A phenylalanine near the N terminus of the target, a probable chorismate pyruvate-lyase from Gammaproteobacteria, lies in a cluster of hydrophobic side chains from a 64-residue minibinder. All structures and outcomes described here are computational predictions, not measurements.

Target sequence: MPSKDFDRYAPSVLEDDNAIATPATDWYRSFSAAALKNPTIHGPLSHWLTLEGSLTRALQLRCREHFHVDILQEGFARPTVEEAHTLGIPVRQNAWIREVCLNGDNTPWVLARTIIPLATLSGRGRRLRNLGRRPLGAYLFSNPQWQRGPFETGLCHRVNRHQPMAARRSRFFSGHHTLLVGEYFLPTLCP

Starting binder sequence: MTLREQVRDWIAREFGVSRDDVSMGMTRLPGAFEVDLFLRERDADNPGRFRIRRILYRFTRLPD

In silico complex, binder last:
Amino acid sequence: MPSKDFDRYAPSVLEDDNAIATPATDWYRSFSAAALKNPTIHGPLSHWLTLEGSLTRALQLRCREHFHVDILQEGFARPTVEEAHTLGIPVRQNAWIREVCLNGDNTPWVLARTIIPLATLSGRGRRLRNLGRRPLGAYLFSNPQWQRGPFETGLCHRVNRHQPMAARRSRFFSGHHTLLVGEYFLPTLCP
Amino acid sequence: MTLREQVRDWIAREFGVSRDDVSMGMTRLPGAFEVDLFLRERDADNPGRFRIRRILYRFTRLPD
Repeated sequence: MPSKDFDRYAPSVLEDDNAIATPATDWYRSFSAAALKNPTIHGPLSHWLTLEGSLTRALQLRCREHFHVDILQEGFARPTVEEAHTLGIPVRQNAWIREVCLNGDNTPWVLARTIIPLATLSGRGRRLRNLGRRPLGAYLFSNPQWQRGPFETGLCHRVNRHQPMAARRSRFFSGHHTLLVGEYFLPTLCP
Repeated sequence: MTLREQVRDWIAREFGVSRDDVSMGMTRLPGAFEVDLFLRERDADNPGRFRIRRILYRFTRLPD
């Protein structure tokens, strides 16, 4: 590959799409319930939606070269009314919200959204806001202090073909402390 | 310097980002190559948030 050849190429934009970090999503109690509404999630996406182990570890094993985390948002913000109800917190209460993109081999694969209530952040979750670029899911899964609850399956309302069509989420528990982790699977994961 | 490294440099300059923050794939074509670029950028509609923007470039070889 001659490196001196680059100046002989002219760029043009073929596509320029904006991906929404976490699209509006309808949540179902189980994979089966969501599949009744949209049977296409039975395809390759079902592997990821129903994965029982660590998603982060599975993504790392899938990588040929490099896994990395991009932080899209991290800080205090108000969750959606639906998220607040799911967590059992007041709808006007701020929480620590972390949104990241999990990337394998320079390709976005998963958008992750985590909501940590104030009570959790002041208690057993106090270290979670200092993770930086560390994968939060891997930390929670490997930490015996935290237990993962049952998965809900989400059907996303995407506005373009590059946004996630489906997601999963679960609450994590440590005593009475809880937090919510949602994972939105980009089409690049299942081309 | 490889073609991939030159493209990464071009992207970094074009978008004002570090080379290490460039996320891209490349595909060779006859007389061209394509770059599938993924950028983290500030969401204009929600200023405290970022989003992933995807840009597909085609780099076409110019005549000599």

That phenylalanine, target F6, meets binder L3, V7, W10, F33 and F59. Beside it, the binder's third strand pairs with the target backbone between A10 and A19. Each design makes one edit to the parent sequence, the best binder up to that point.

## Design 1: T60E

Against the target, the T60E variant is predicted to perform on par with the parent sequence. Threonine and glutamate, in the third strand, both pair with target A10 through the backbone, which probably explains the tolerance. The edit is not retained.

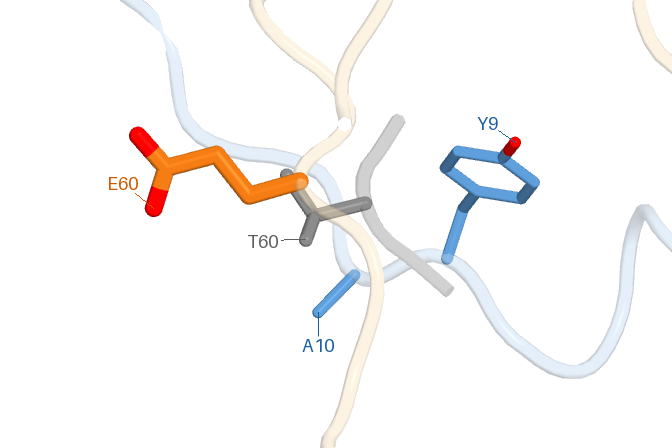
T60E beside target Y9 and A10, with the old side chain gray, the new one orange and target residues blue. Each close-up shows one of several predicted models, with close polar atoms joined by dashes; only those that persist from model to model count as bonds in the text.

## Design 2: Y57H

A first look at Y57H predicts no effect on binding. The third-strand tyrosine rests against target P11 and V13, while the smaller histidine reaches only V13. The P11 contact appears dispensable, but the tyrosine stays.

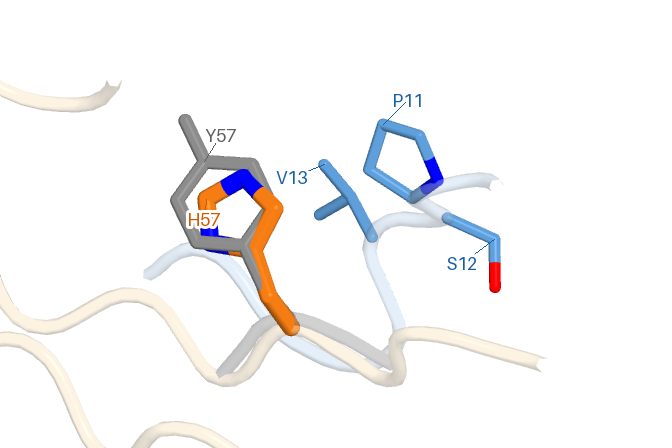
Y57H with target P11, S12 and V13.

## Design 3: L56A

The modeled complex suggests that L56A leaves binding unchanged. Alanine gives up the leucine's side-chain contacts with target L14 and E15 but preserves the backbone hydrogen bonds to both. Binder E34 now touches L14, perhaps compensating. The parent sequence stands.

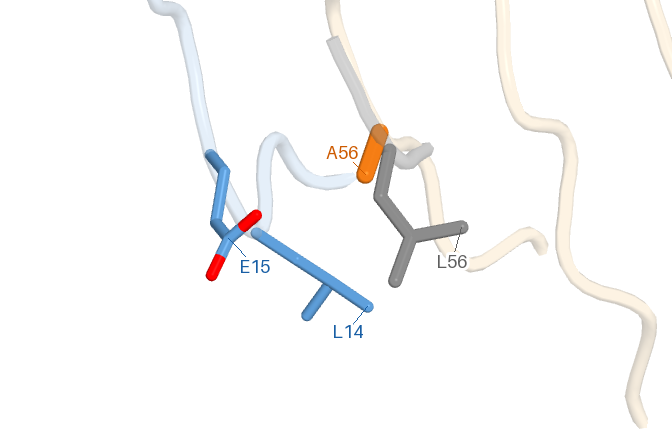
L56A with target L14 and E15.

## Design 4: G25Q

With G25Q, predicted binding is enhanced. The first-strand glycine makes no lasting contact with the target, whereas glutamine hydrogen-bonds to T107 and the backbone of D105. Its long polar side chain may bridge the gap, and it may also suit a strand better than flexible glycine. G25Q enters the parent sequence.

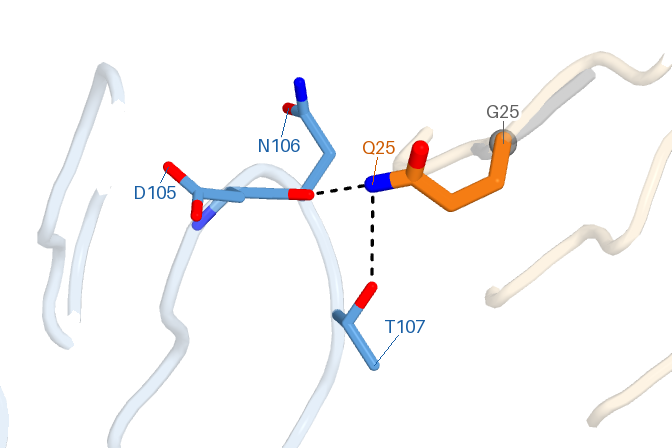
G25Q with target D105, N106 and T107.

## Design 5: R28K

The R28K variant is expected to perform as well as the parent sequence. The first-strand arginine has no persistent target partner, while lysine keeps the charge and touches target M1. This contact at the chain's end seems to add little, and the edit is dropped.

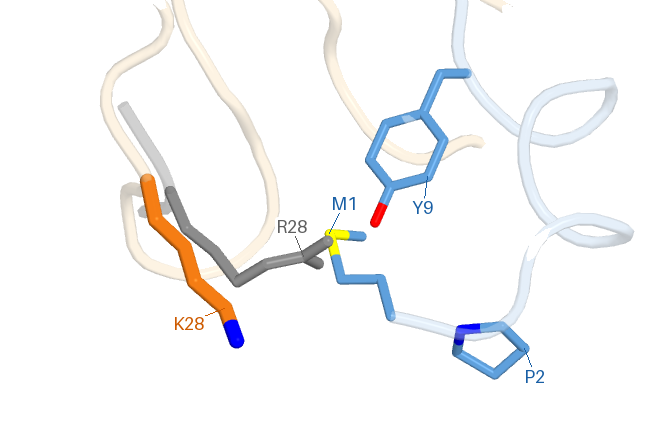
R28K with target M1, P2 and Y9.

## Design 6: R54P

R54P appears to help binding in the prediction. The third-strand arginine forms salt bridges with target E15 and D17 and a hydrogen bond with H162, but it also lies near the like charge of R161. Proline keeps the backbone pairing with D17 and nestles against D17, A19, I20 and H162.

Binder D36 now forms a salt bridge with target R161 and a hydrogen bond with H162, and binder F38 reaches H162. Removing a long, positive side chain plausibly lets the second strand engage this patch, although binder Q25 loses its hydrogen bonds. R54P is carried forward.

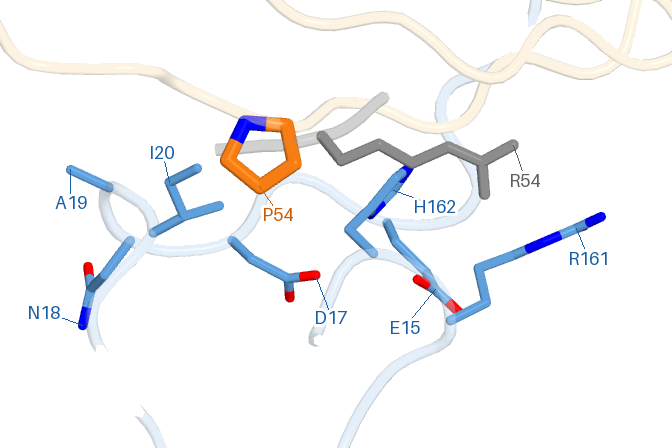
R54P with target E15, D17, A19, I20, R161 and H162.

## Design 7: L37A

The model suggests that L37A does not alter binding. Neither leucine nor alanine at this second-strand position engages the target consistently, so there is little to lose directly. The leucine remains.

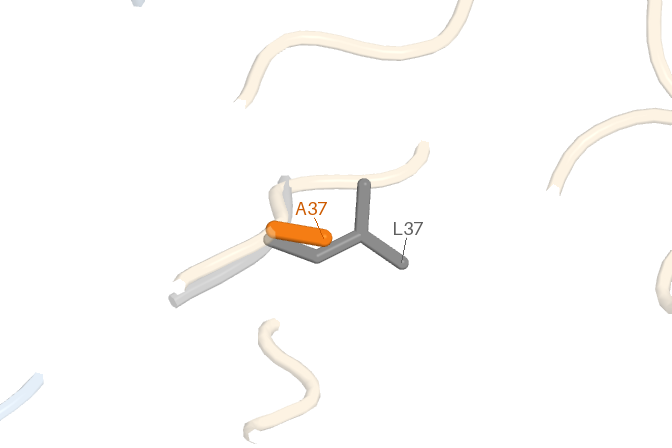
L37A, with no target residue near enough to be drawn.

## Design 8: M26K

With M26K, computed binding is preserved. The first-strand methionine has no regular contact with the target, and the charged lysine finds none either. The edit is set aside.

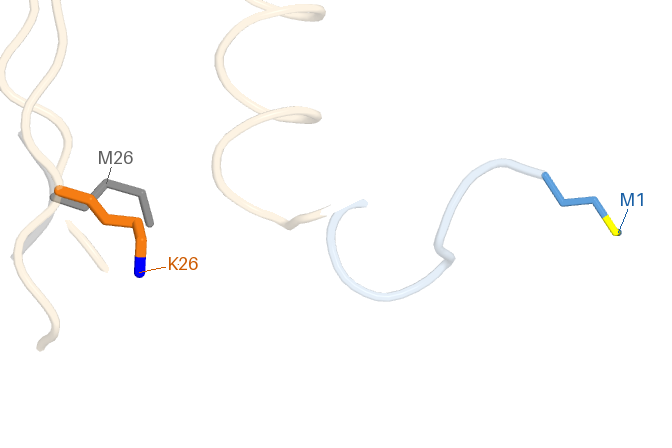
M26K with target M1.

## Design 9: D36H

Against the target, the D36H variant is predicted to match the parent sequence. Histidine in the second strand loses the aspartate's salt bridge to target R161 and hydrogen bond to H162. Meanwhile, binder M24 pairs with the backbone of target N106, and binder Q25 regains its bond to T107, which may offset the loss. The aspartate stays.

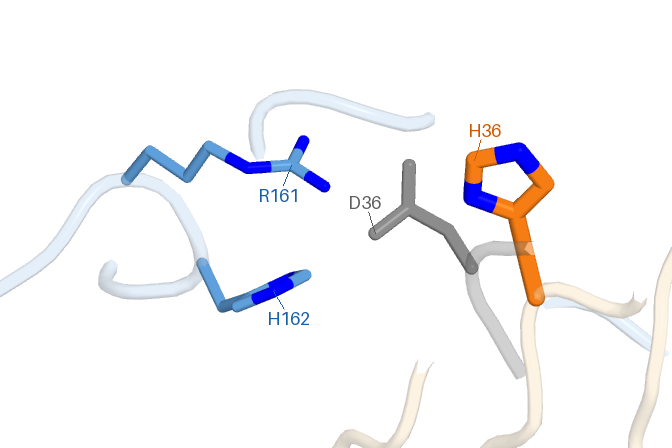
D36H with target R161 and H162.

## Design 10: F59V

F59V looks neutral for predicted binding. Valine in the third strand still meets target Y9 and P11 but, unlike phenylalanine, falls short of F6. The other binder side chains around F6 may cover it sufficiently. The parent sequence is unchanged.

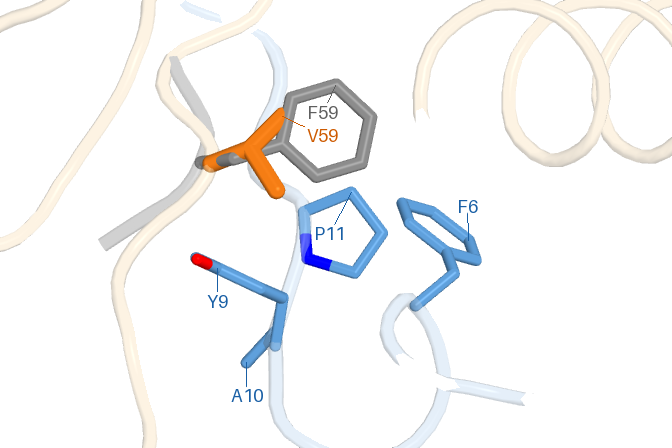
F59V with target F6, Y9, A10 and P11.

## Design 11: P54A

The modeled complex suggests that P54A tightens binding. Alanine keeps the backbone pairing with target D17 and the contact with H162, while giving up the proline's side-chain contacts with D17, A19 and I20. Binder R53 gains a contact with target N18.

Like proline, alanine is compact and uncharged, but it probably fits strand geometry more easily. The benefit of replacing arginine therefore seems not to require the proline ring. P54A enters the parent sequence.

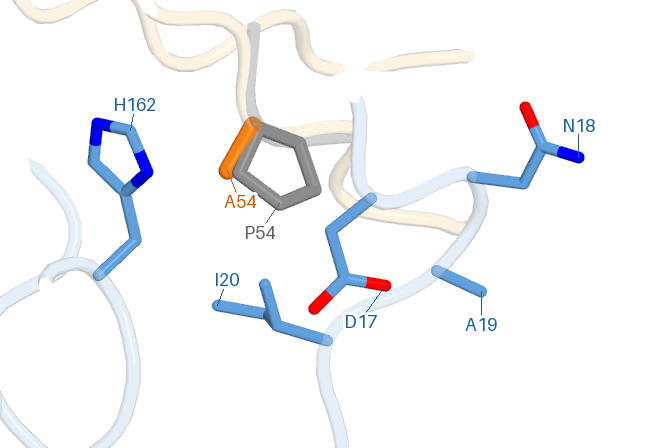
P54A with target D17, N18, A19, I20 and H162.

## Design 12: T60E

With T60E in the current parent sequence, predicted binding is preserved. As before, threonine and glutamate make the same backbone pairing with target A10, and the added charge finds no partner. The threonine stays.

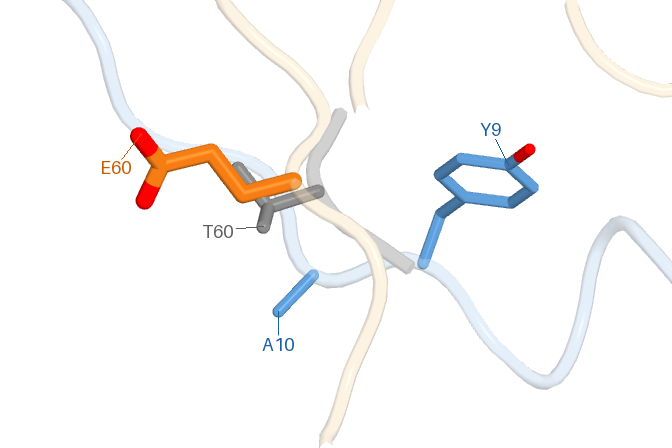
T60E with target Y9 and A10.

## Design 13: S23N

The S23N variant is predicted to perform worse than the parent sequence. The first-strand serine only grazes target N106, T107 and P108, whereas asparagine sits against N106. Elsewhere, binder E34 and R40 lose their salt bridges to target R161 and D70, and binder F50 pairs with target L72. The larger side chain may nudge the binder into a less favorable position. The edit is discarded.

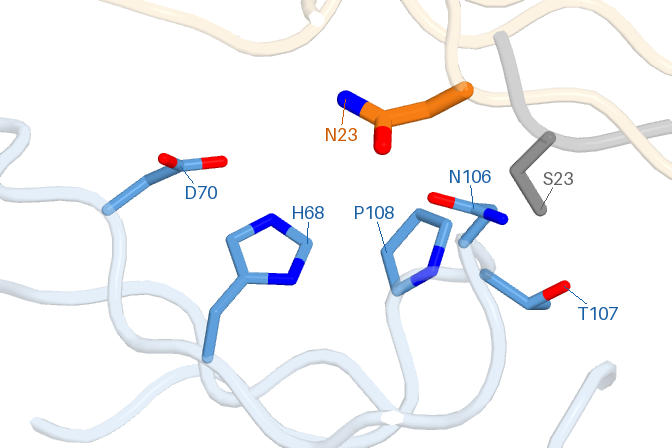
S23N with target H68, D70, N106, T107 and P108.

## Design 14: E34W

E34W appears to hurt binding in the prediction. The second-strand glutamate forms a salt bridge with target R161, which tryptophan trades for contact with L14 and R161. Binder R40 also comes near the like charge of target R133. Aromatic bulk seems a poor substitute for the complementary charge, and the glutamate is kept.

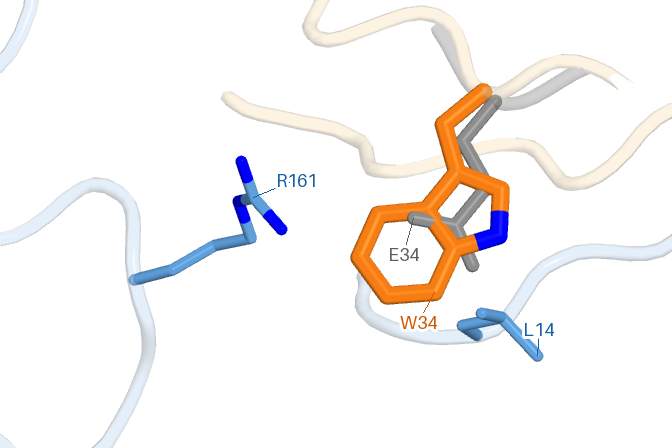
E34W with target L14 and R161.

## Design 15: F50V

The model suggests that F50V makes no difference to binding. In the third strand, valine touches target D70 and pairs with the I71 backbone just as phenylalanine does, so the ring appears unnecessary. The edit is not adopted.

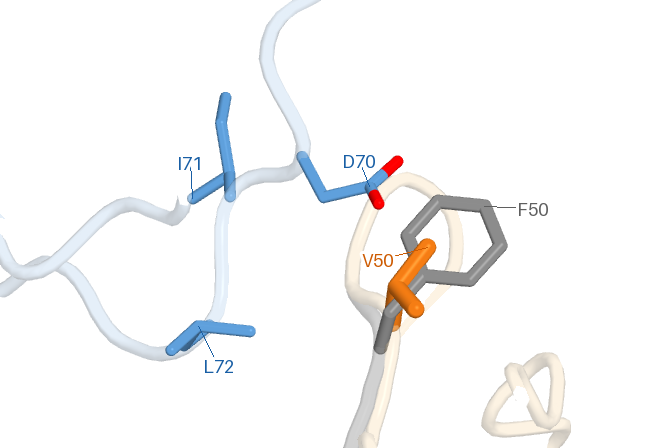
F50V with target D70, I71 and L72.

## Design 16: Q6L

With Q6L, computed binding is maintained. Glutamine and leucine in the binder's helix both lie against target S3 and F6, and the greater hydrophobicity brings no evident advantage. The glutamine remains.

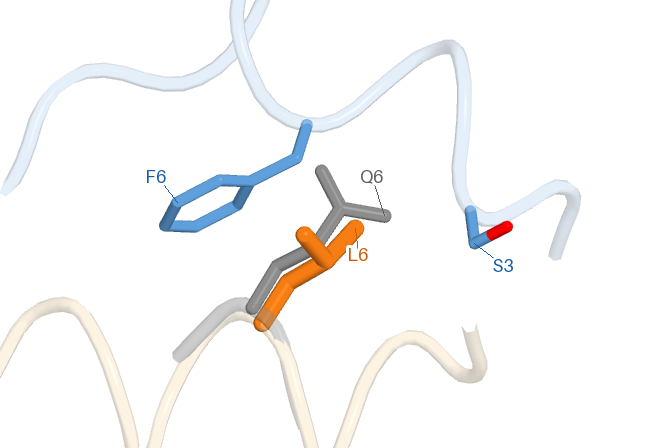
Q6L with target S3 and F6.

## Design 17: R51E

Against the target, the R51E variant is expected to fall short of the parent sequence. Both third-strand side chains touch target A19, so the direct contacts do not explain the decline. A negative charge may be unwelcome near the target's acidic E15, D16 and D17. The arginine is kept.

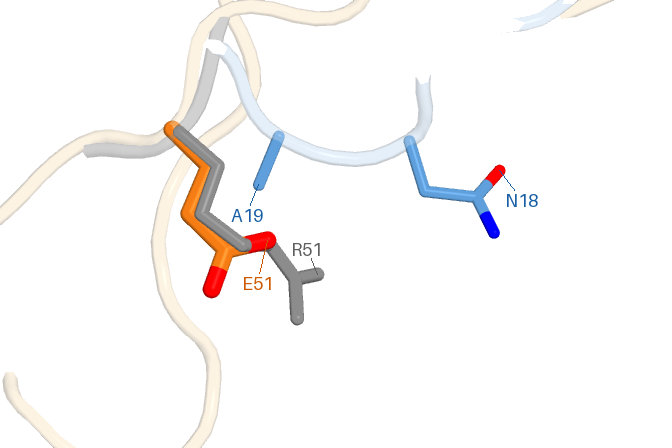
R51E with target N18 and A19.

The best binder overall is design 11, which differs from the start by G25Q and R54A. It is predicted to bind far better than the starting sequence, and its interface is modeled with confidence.

Final binder sequence: MTLREQVRDWIAREFGVSRDDVSMQMTRLPGAFEVDLFLRERDADNPGRFRIRAILYRFTRLPD

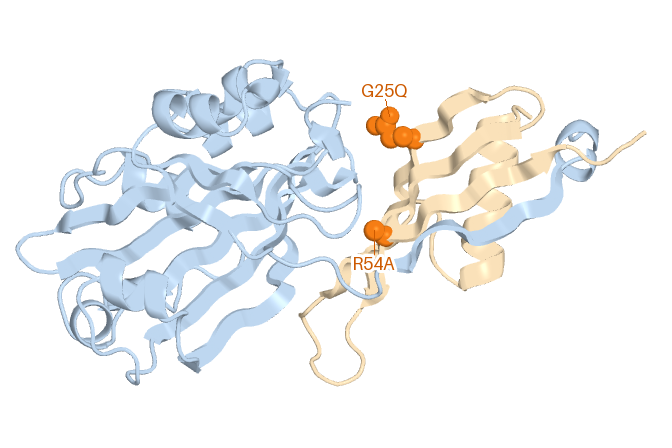
The final complex, with the target pale blue, the binder pale orange and the side chains that differ from the start as orange spheres.

The predictions favor a binder that pairs its backbone along target R8 to I20, using positions 52 to 62. Hydrophobic L3, V7, W10, F33 and F59 surround target F6, while F38 and I52 cover target I20 and P108. Of these, only F59 is varied, and it tolerates valine. Positions 50, 56, 57 and 60 also accept the substitutions tried, each taken singly.

Position 54 is best small and uncharged, with alanine ahead of proline and both ahead of arginine. Nearby, acidic E34 and D36 face target R161, although only the replacement of E34 carries a predicted cost. Glutamine is favored over glycine at position 25, though its hydrogen bonds are absent from the final model. The predictions argue against a long positive side chain at 54, tryptophan at 34, glutamate at 51 and enlarging serine 23 to asparagine.